Student: The target is the BAG domain of chicken BAG family molecular chaperone regulator 5: SIKRLHEIQKEVKEIEQQVAVFSGLSTDRDYKKLERSLTKQLFEIDSVDTEGKGDIQQARKRAAQETERLLKELEQNA

The starting minibinder has 90 residues: SRRRLVERAQPALERVRKGDAAAIQEFKELMSRVLPDKPRLVERFARHAADGLETGESFASIVAEQQAYVAKLLRSAQEEERRRAASGNN

A model of the two together, with the target as the first chain:
């Protein structure tokens, strides 16, 4: 589970680079692809089994918060 | 119960997969009750399905991802219900 979260966070970091350089409109195909990719990562994060372990719960929560922050940043850059 | 809402959401999403646009609104409404704390995520579900259905672009993968997530929600809701039943004696 923690390994899965690390894999997801790595993917989120890759998407973050694309969000940082995005300079189009919210109707842009690239915008929609980024939004959909980040939304998929939220699905994956929410689906991680925490096994009742507080450290995994915190890591999952932080990953979700980071991903939502990127969605907000994407909306602001558009 | 949350389990029963998710059980209703699955066939609604299956109708979406089969191209029933009206089922998108039904799915959205059920998921709003399943995830009352995540209204933006629910809105994204509905928008992605509607855009995919209208354009035909990535539609199968969009629905498959949402179906996988709903299936995991159902398993989680079933497990939560079992835990509450096991500890719900007075």
């Amino acid at each position: 589970s923690i390994k899965r979260l690390h894999e997801i966070q790595k993917e989120v970091k890759e998407i973050e680079q694309q969000v940082a350089v995005f300079s189009g409109l919210s109707t842009d195909r690239d915008y929609k692809k980024l939004e959909r990719s980040l939304t998929k990562q939220l699905f994956e994060i929410d689906s991680v089994d925490t096994e009742g372990k507080g450290d995994i719960q915190q890591a999952r929560k932080r990953a979700a918060q980071e991903t939502e922050r990127l969605l907000k940043e994407l909306e602001q850059n558009a | 119960s949350r389990r029963r809402l998710v059980e209703r959401a699955q066939p609604a999403l299956e109708r979406v997969r089969k191209g029933d646009a009206a089922a998108i609104q039904e799915f959205k409404e059920l998921m709003s009750r399943v995830l009352p704390d995540k209204p933006r995520l629910v809105e994204r579900f509905a928008r992605h399905a509607a855009d995919g259905l209208e354009t035909g672009e990535s539609f199968a993968s969009i629905v498959a991802e949402q179906q996988a997530y709903v299936a995991k929600l159902l398993r989680s809701a079933q497990e939560e219900e079992r835990r509450r039943a096991a500890s719900g004696n007075n």

Where do they meet?

Tutor: Binder helices 3 and 4 and nearby loops cover a helical face of the target. There, hydrophobic L42, F43 and L71 lie among charged residues, including E35, R36, K40 and D46. All structures and binding effects here are model predictions, not experimental findings.

Student: The first step combines R44T, I62D and K72S. On helix 3, R44 touches target T39 and L71 and forms a salt bridge with E68. On helix 4, I62 rests against target R36, and K72 grazes target S47. What happens?

Tutor: The combination is expected to reduce affinity greatly, so the start remains the working design. The binder cannot be placed reliably, leaving no contacts to show which mutation is responsible.

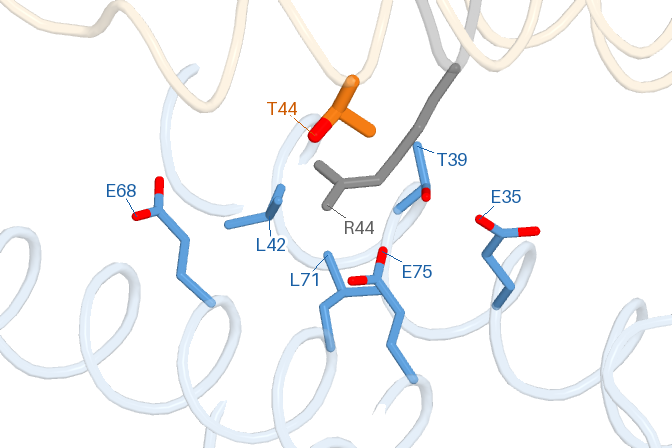
R44T, with the old side chain in gray, the new in orange, and target residues including T39, E68 and L71 in blue. The close-ups each come from a single predicted structure, whose polar contacts are dashed; the text goes by what most predictions agree on, which may be fewer bonds.

Student: What about K72F alone, replacing the lysine that skims target S47?

Tutor: That is expected to enhance affinity, and it enters the working design. F72 lies against target D46 and S47, probably offering a broader, firmer surface than flexible lysine.

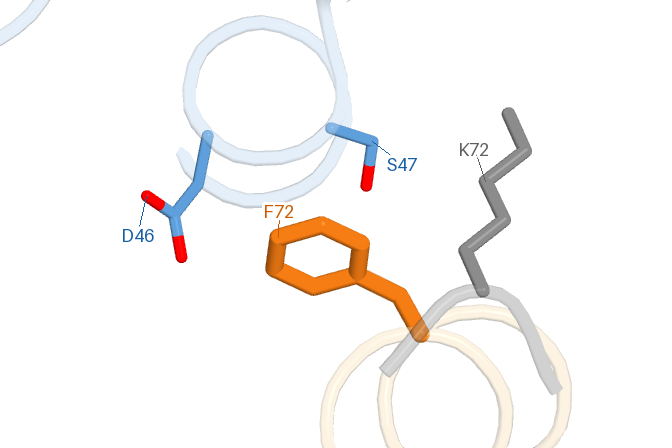
K72F beside target D46 and S47.

Student: Binder F45, on helix 3, touches target F43. What does F45L do?

Tutor: It is expected to enhance affinity greatly, and it is kept. L45 still meets target F43, while binder R44 loses contact with target T39. The contacts don't explain so large a gain, though a non-aromatic side chain may fit the target's ring more comfortably.

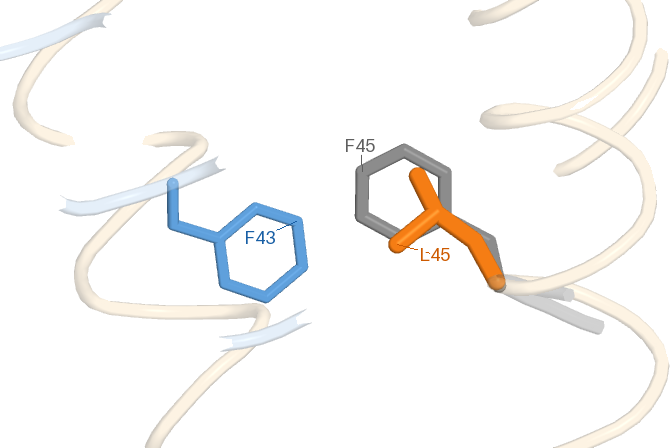
F45L beside target F43.

Student: And F72N, replacing the ring against target D46 and S47?

Tutor: Reduced affinity is expected, so F72 stays. N72 touches and hydrogen-bonds to target S47 but no longer covers D46, and binder S61 loses a hydrogen bond to target R36. A small polar group seems a poor trade for the ring's surface.

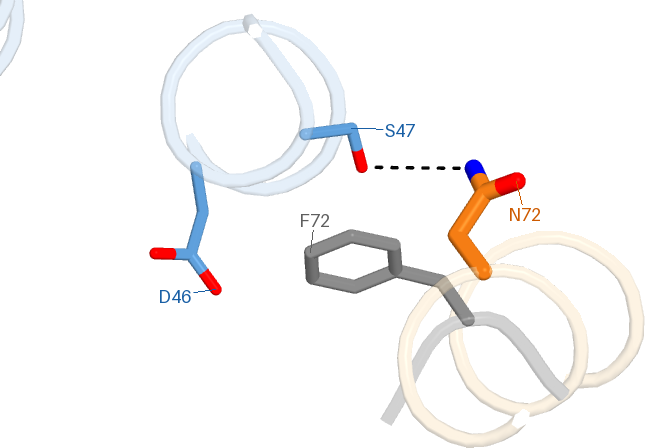
F72N with target D46 and S47.

Student: Next come R44L, L45M and E57D. R44 contacts target E68 and L71, L45 meets target F43, and E57, in a loop, pairs with target R29. How do they fare?

Tutor: Together they are expected to enhance affinity, and all three carry forward. L44 gives up the salt bridge and rests against target E35 and L71, M45 stays on target F43, and D57 only brushes target R29. Binder L41 also gains contact with target L42 and F43. Better hydrophobic packing may outweigh the lost charge pairs, but no single mutation can take the credit.

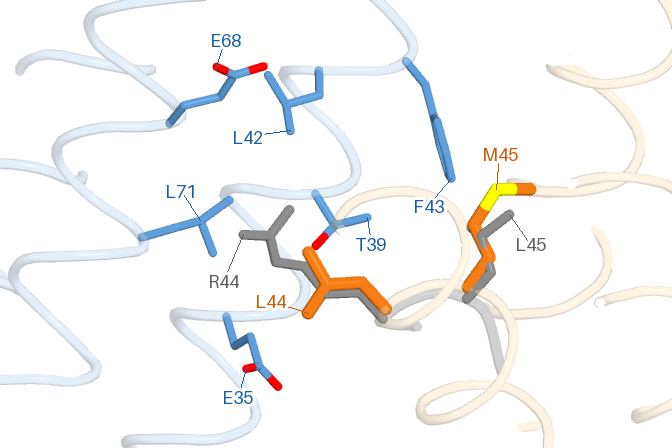
R44L and L45M among target residues including E35, F43, E68 and L71.

Student: Binder loop residue S58 hydrogen-bonds to target R36. What about S58Y?

Tutor: Expected affinity is about the same, and S58 remains. Tyrosine loses the hydrogen bond and only skims target R29 and R36. Binder R40 gains contacts with the target's E68 and K72, which might compensate.

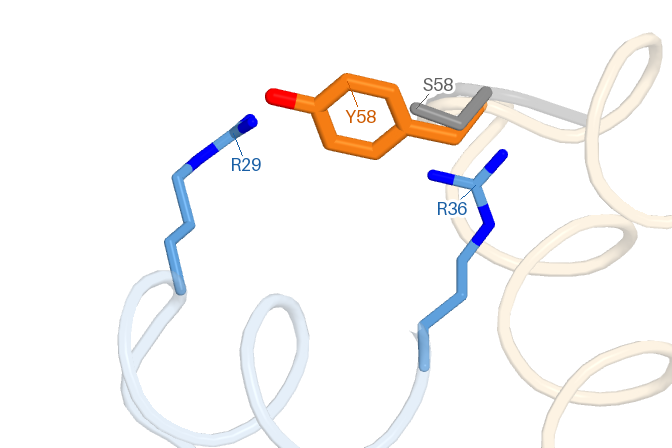
S58Y near target R29 and R36.

Student: Suppose helix 4 takes S61Q, I62Q and F72L. S61 grazes target R36, I62 sits against it, and F72 covers target D46 and S47.

Tutor: This step is expected to reduce affinity sharply and is dropped. The glutamines keep similar contacts with target R36, but L72 hardly reaches target S47. Binder H48 and E65 also stop packing against target R36 and K40, respectively. Looser packing in several places is a plausible cause, though the mutations' effects cannot be separated.

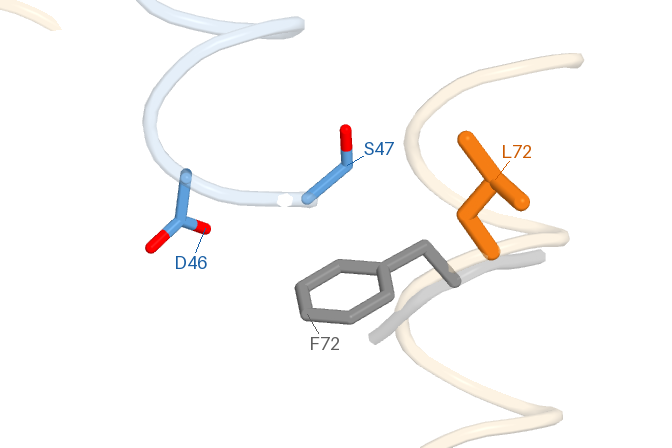
F72L next to target D46 and S47.

Student: Binder E65, on helix 4, leans on target K40. Does E65F matter?

Tutor: It is expected to leave affinity essentially unchanged, so it is not adopted. F65 touches target K40 and F43, while binder R40 loses its salt bridge to target E75. The gain and loss may cancel.

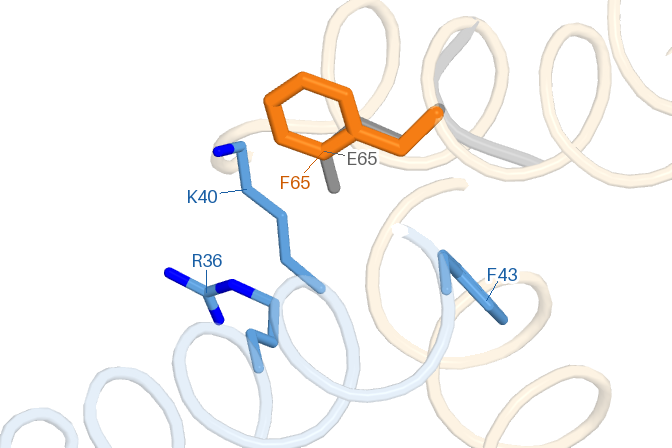
E65F with target R36, K40 and F43.

Student: How about R47K, H48N and D57Y? On helix 3, R47 pairs with target E35, while H48 hydrogen-bonds to that glutamate and touches target R36 and T39 too. D57 brushes target R29.

Tutor: The set is expected to reduce affinity, and the working design stands. K47 keeps the salt bridge, but N48 scarcely reaches target R36 and T39, and Y57 only grazes that arginine. Contacts shift elsewhere too, including a new salt bridge from binder D51 to target R36. Losing histidine's broad contact may be the main cost, but that mutation is not isolated.

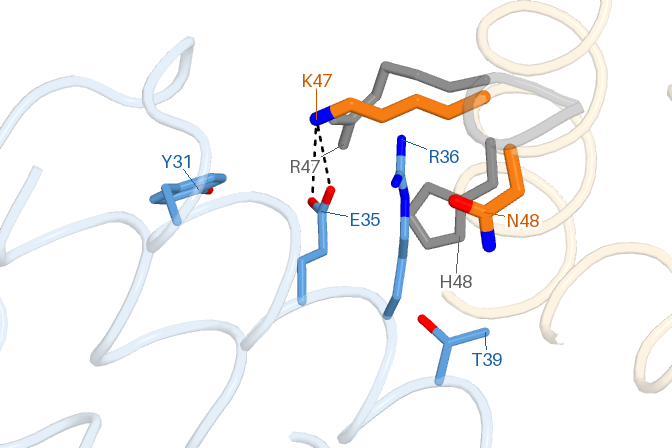
H48N and R47K near target Y31, E35, R36 and T39.

Student: What if E65D shortens the glutamate lying against target K40?

Tutor: A slight enhancement of affinity is expected, and D65 joins the working design. It touches target K40 and F43 and forms a salt bridge with the lysine. The shorter side chain may position its negative charge better.

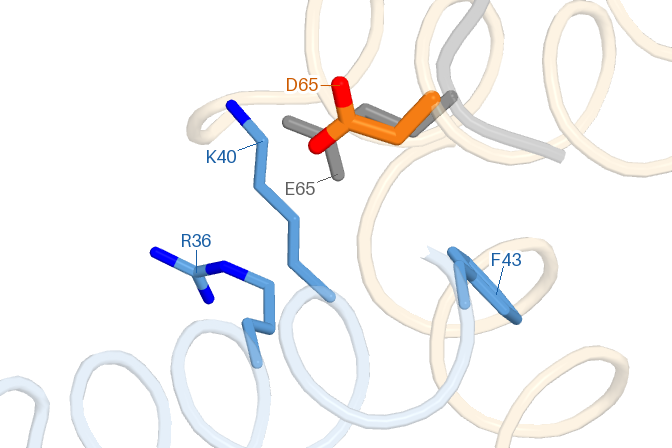
E65D beside target R36, K40 and F43.

Student: Then D65W, replacing that aspartate at target K40 and F43?

Tutor: Predicted affinity hardly moves, so D65 stays. Tryptophan spreads over target R36, K40 and F43, and the extra surface perhaps makes up for the missing salt bridge.

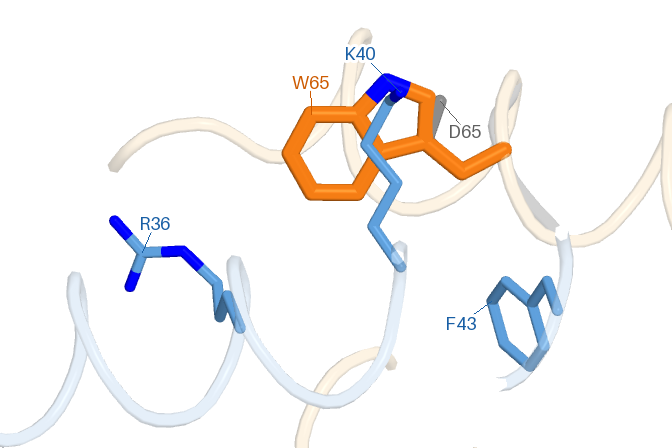
D65W near target R36, K40 and F43.

Student: And D65Y, from the same aspartate with the same contacts?

Tutor: That mutation is expected to reduce affinity and is set aside. Y65 touches target K40 and F43, but has neither aspartate's salt bridge nor tryptophan's reach to target R36, which may explain the difference. Binder R40 also loses its pairing with target E75.

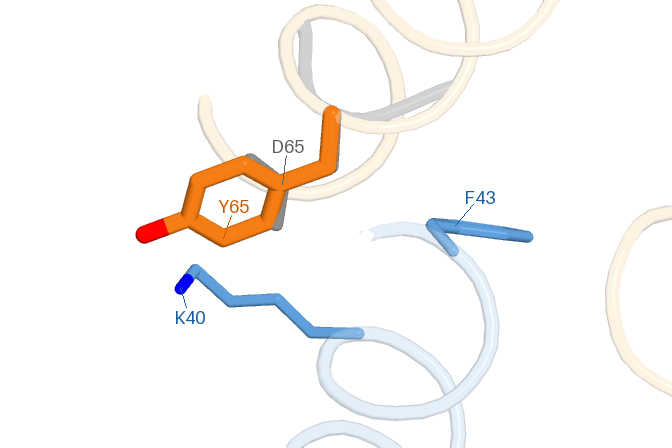
D65Y with target K40 and F43.

Student: Back in the loop, what does S58G do to the serine that hydrogen-bonds to target R36?

Tutor: No appreciable change in affinity is expected, and S58 is retained. Glycine loses the bond, but binder D57 engages target R36 through a salt bridge and a backbone hydrogen bond. This may offset both that loss and the broken salt bridges from binder K38 and R40 to target D46 and E75.

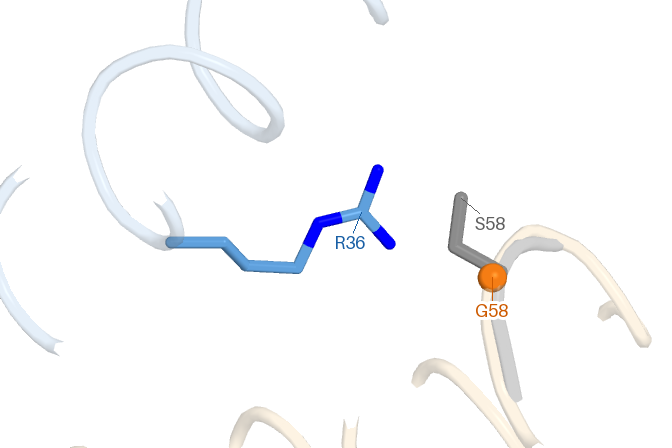
S58G beside target R36.

Student: What about R47H, D51Q and F72Y? R47 pairs with target E35, D51 on helix 3 skims target K32, and F72 lies against target D46 and S47.

Tutor: These are expected to reduce affinity, so none is kept. H47 makes only faint contact with target E35, while Q51 rests on target K32. Y72 keeps the ring's contacts and adds a hydrogen bond to the backbone of target D46. Lost salt bridges, including those from binder positions 47 and 40, may outweigh the gains, though individual effects are unknown.

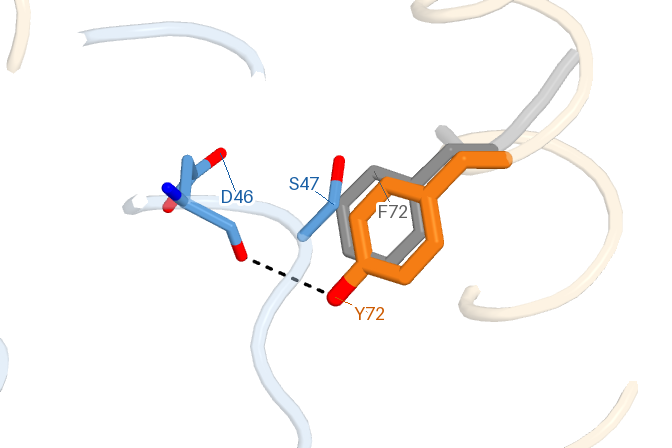
F72Y alongside target D46 and S47.

Student: Which design is best overall?

Tutor: The one carrying R44L, F45M, E57D, E65D and K72F. Its modelled interface is confident, and these mutations together are expected to enhance affinity greatly over the start: SRRRLVERAQPALERVRKGDAAAIQEFKELMSRVLPDKPRLVELMARHAADGLETGDSFASIVADQQAYVAFLLRSAQEEERRRAASGNN

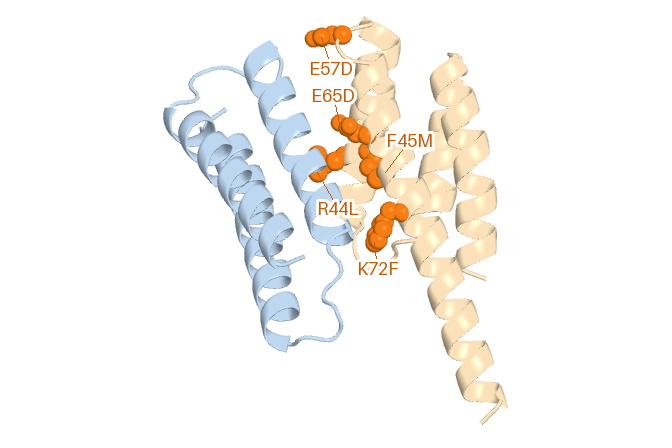
The final complex, with the target in pale blue, the binder in pale orange and side chains that differ from the start as orange spheres.

Student: So what does this target want from a binder?

Tutor: The predictions favor surrounding target F43 with binder L41, M45, Q66 and Y69. At binder position 45 they clearly prefer leucine to phenylalanine, while methionine is supported only in combination with L44 and D57. At 72 they favor phenylalanine, against target D46 and S47, over lysine or asparagine.

Around this core, the favored design has R47 and H48 at target E35, I62 against target R36, and complementary charges at K38, R40 and D57. Aspartate suits binder position 65, opposite target K40, with tryptophan about equal and tyrosine worse. Position 58 tolerates both small and large side chains. The predictions also caution against making I62 polar or replacing R47 and H48, although that evidence comes only from combined mutations.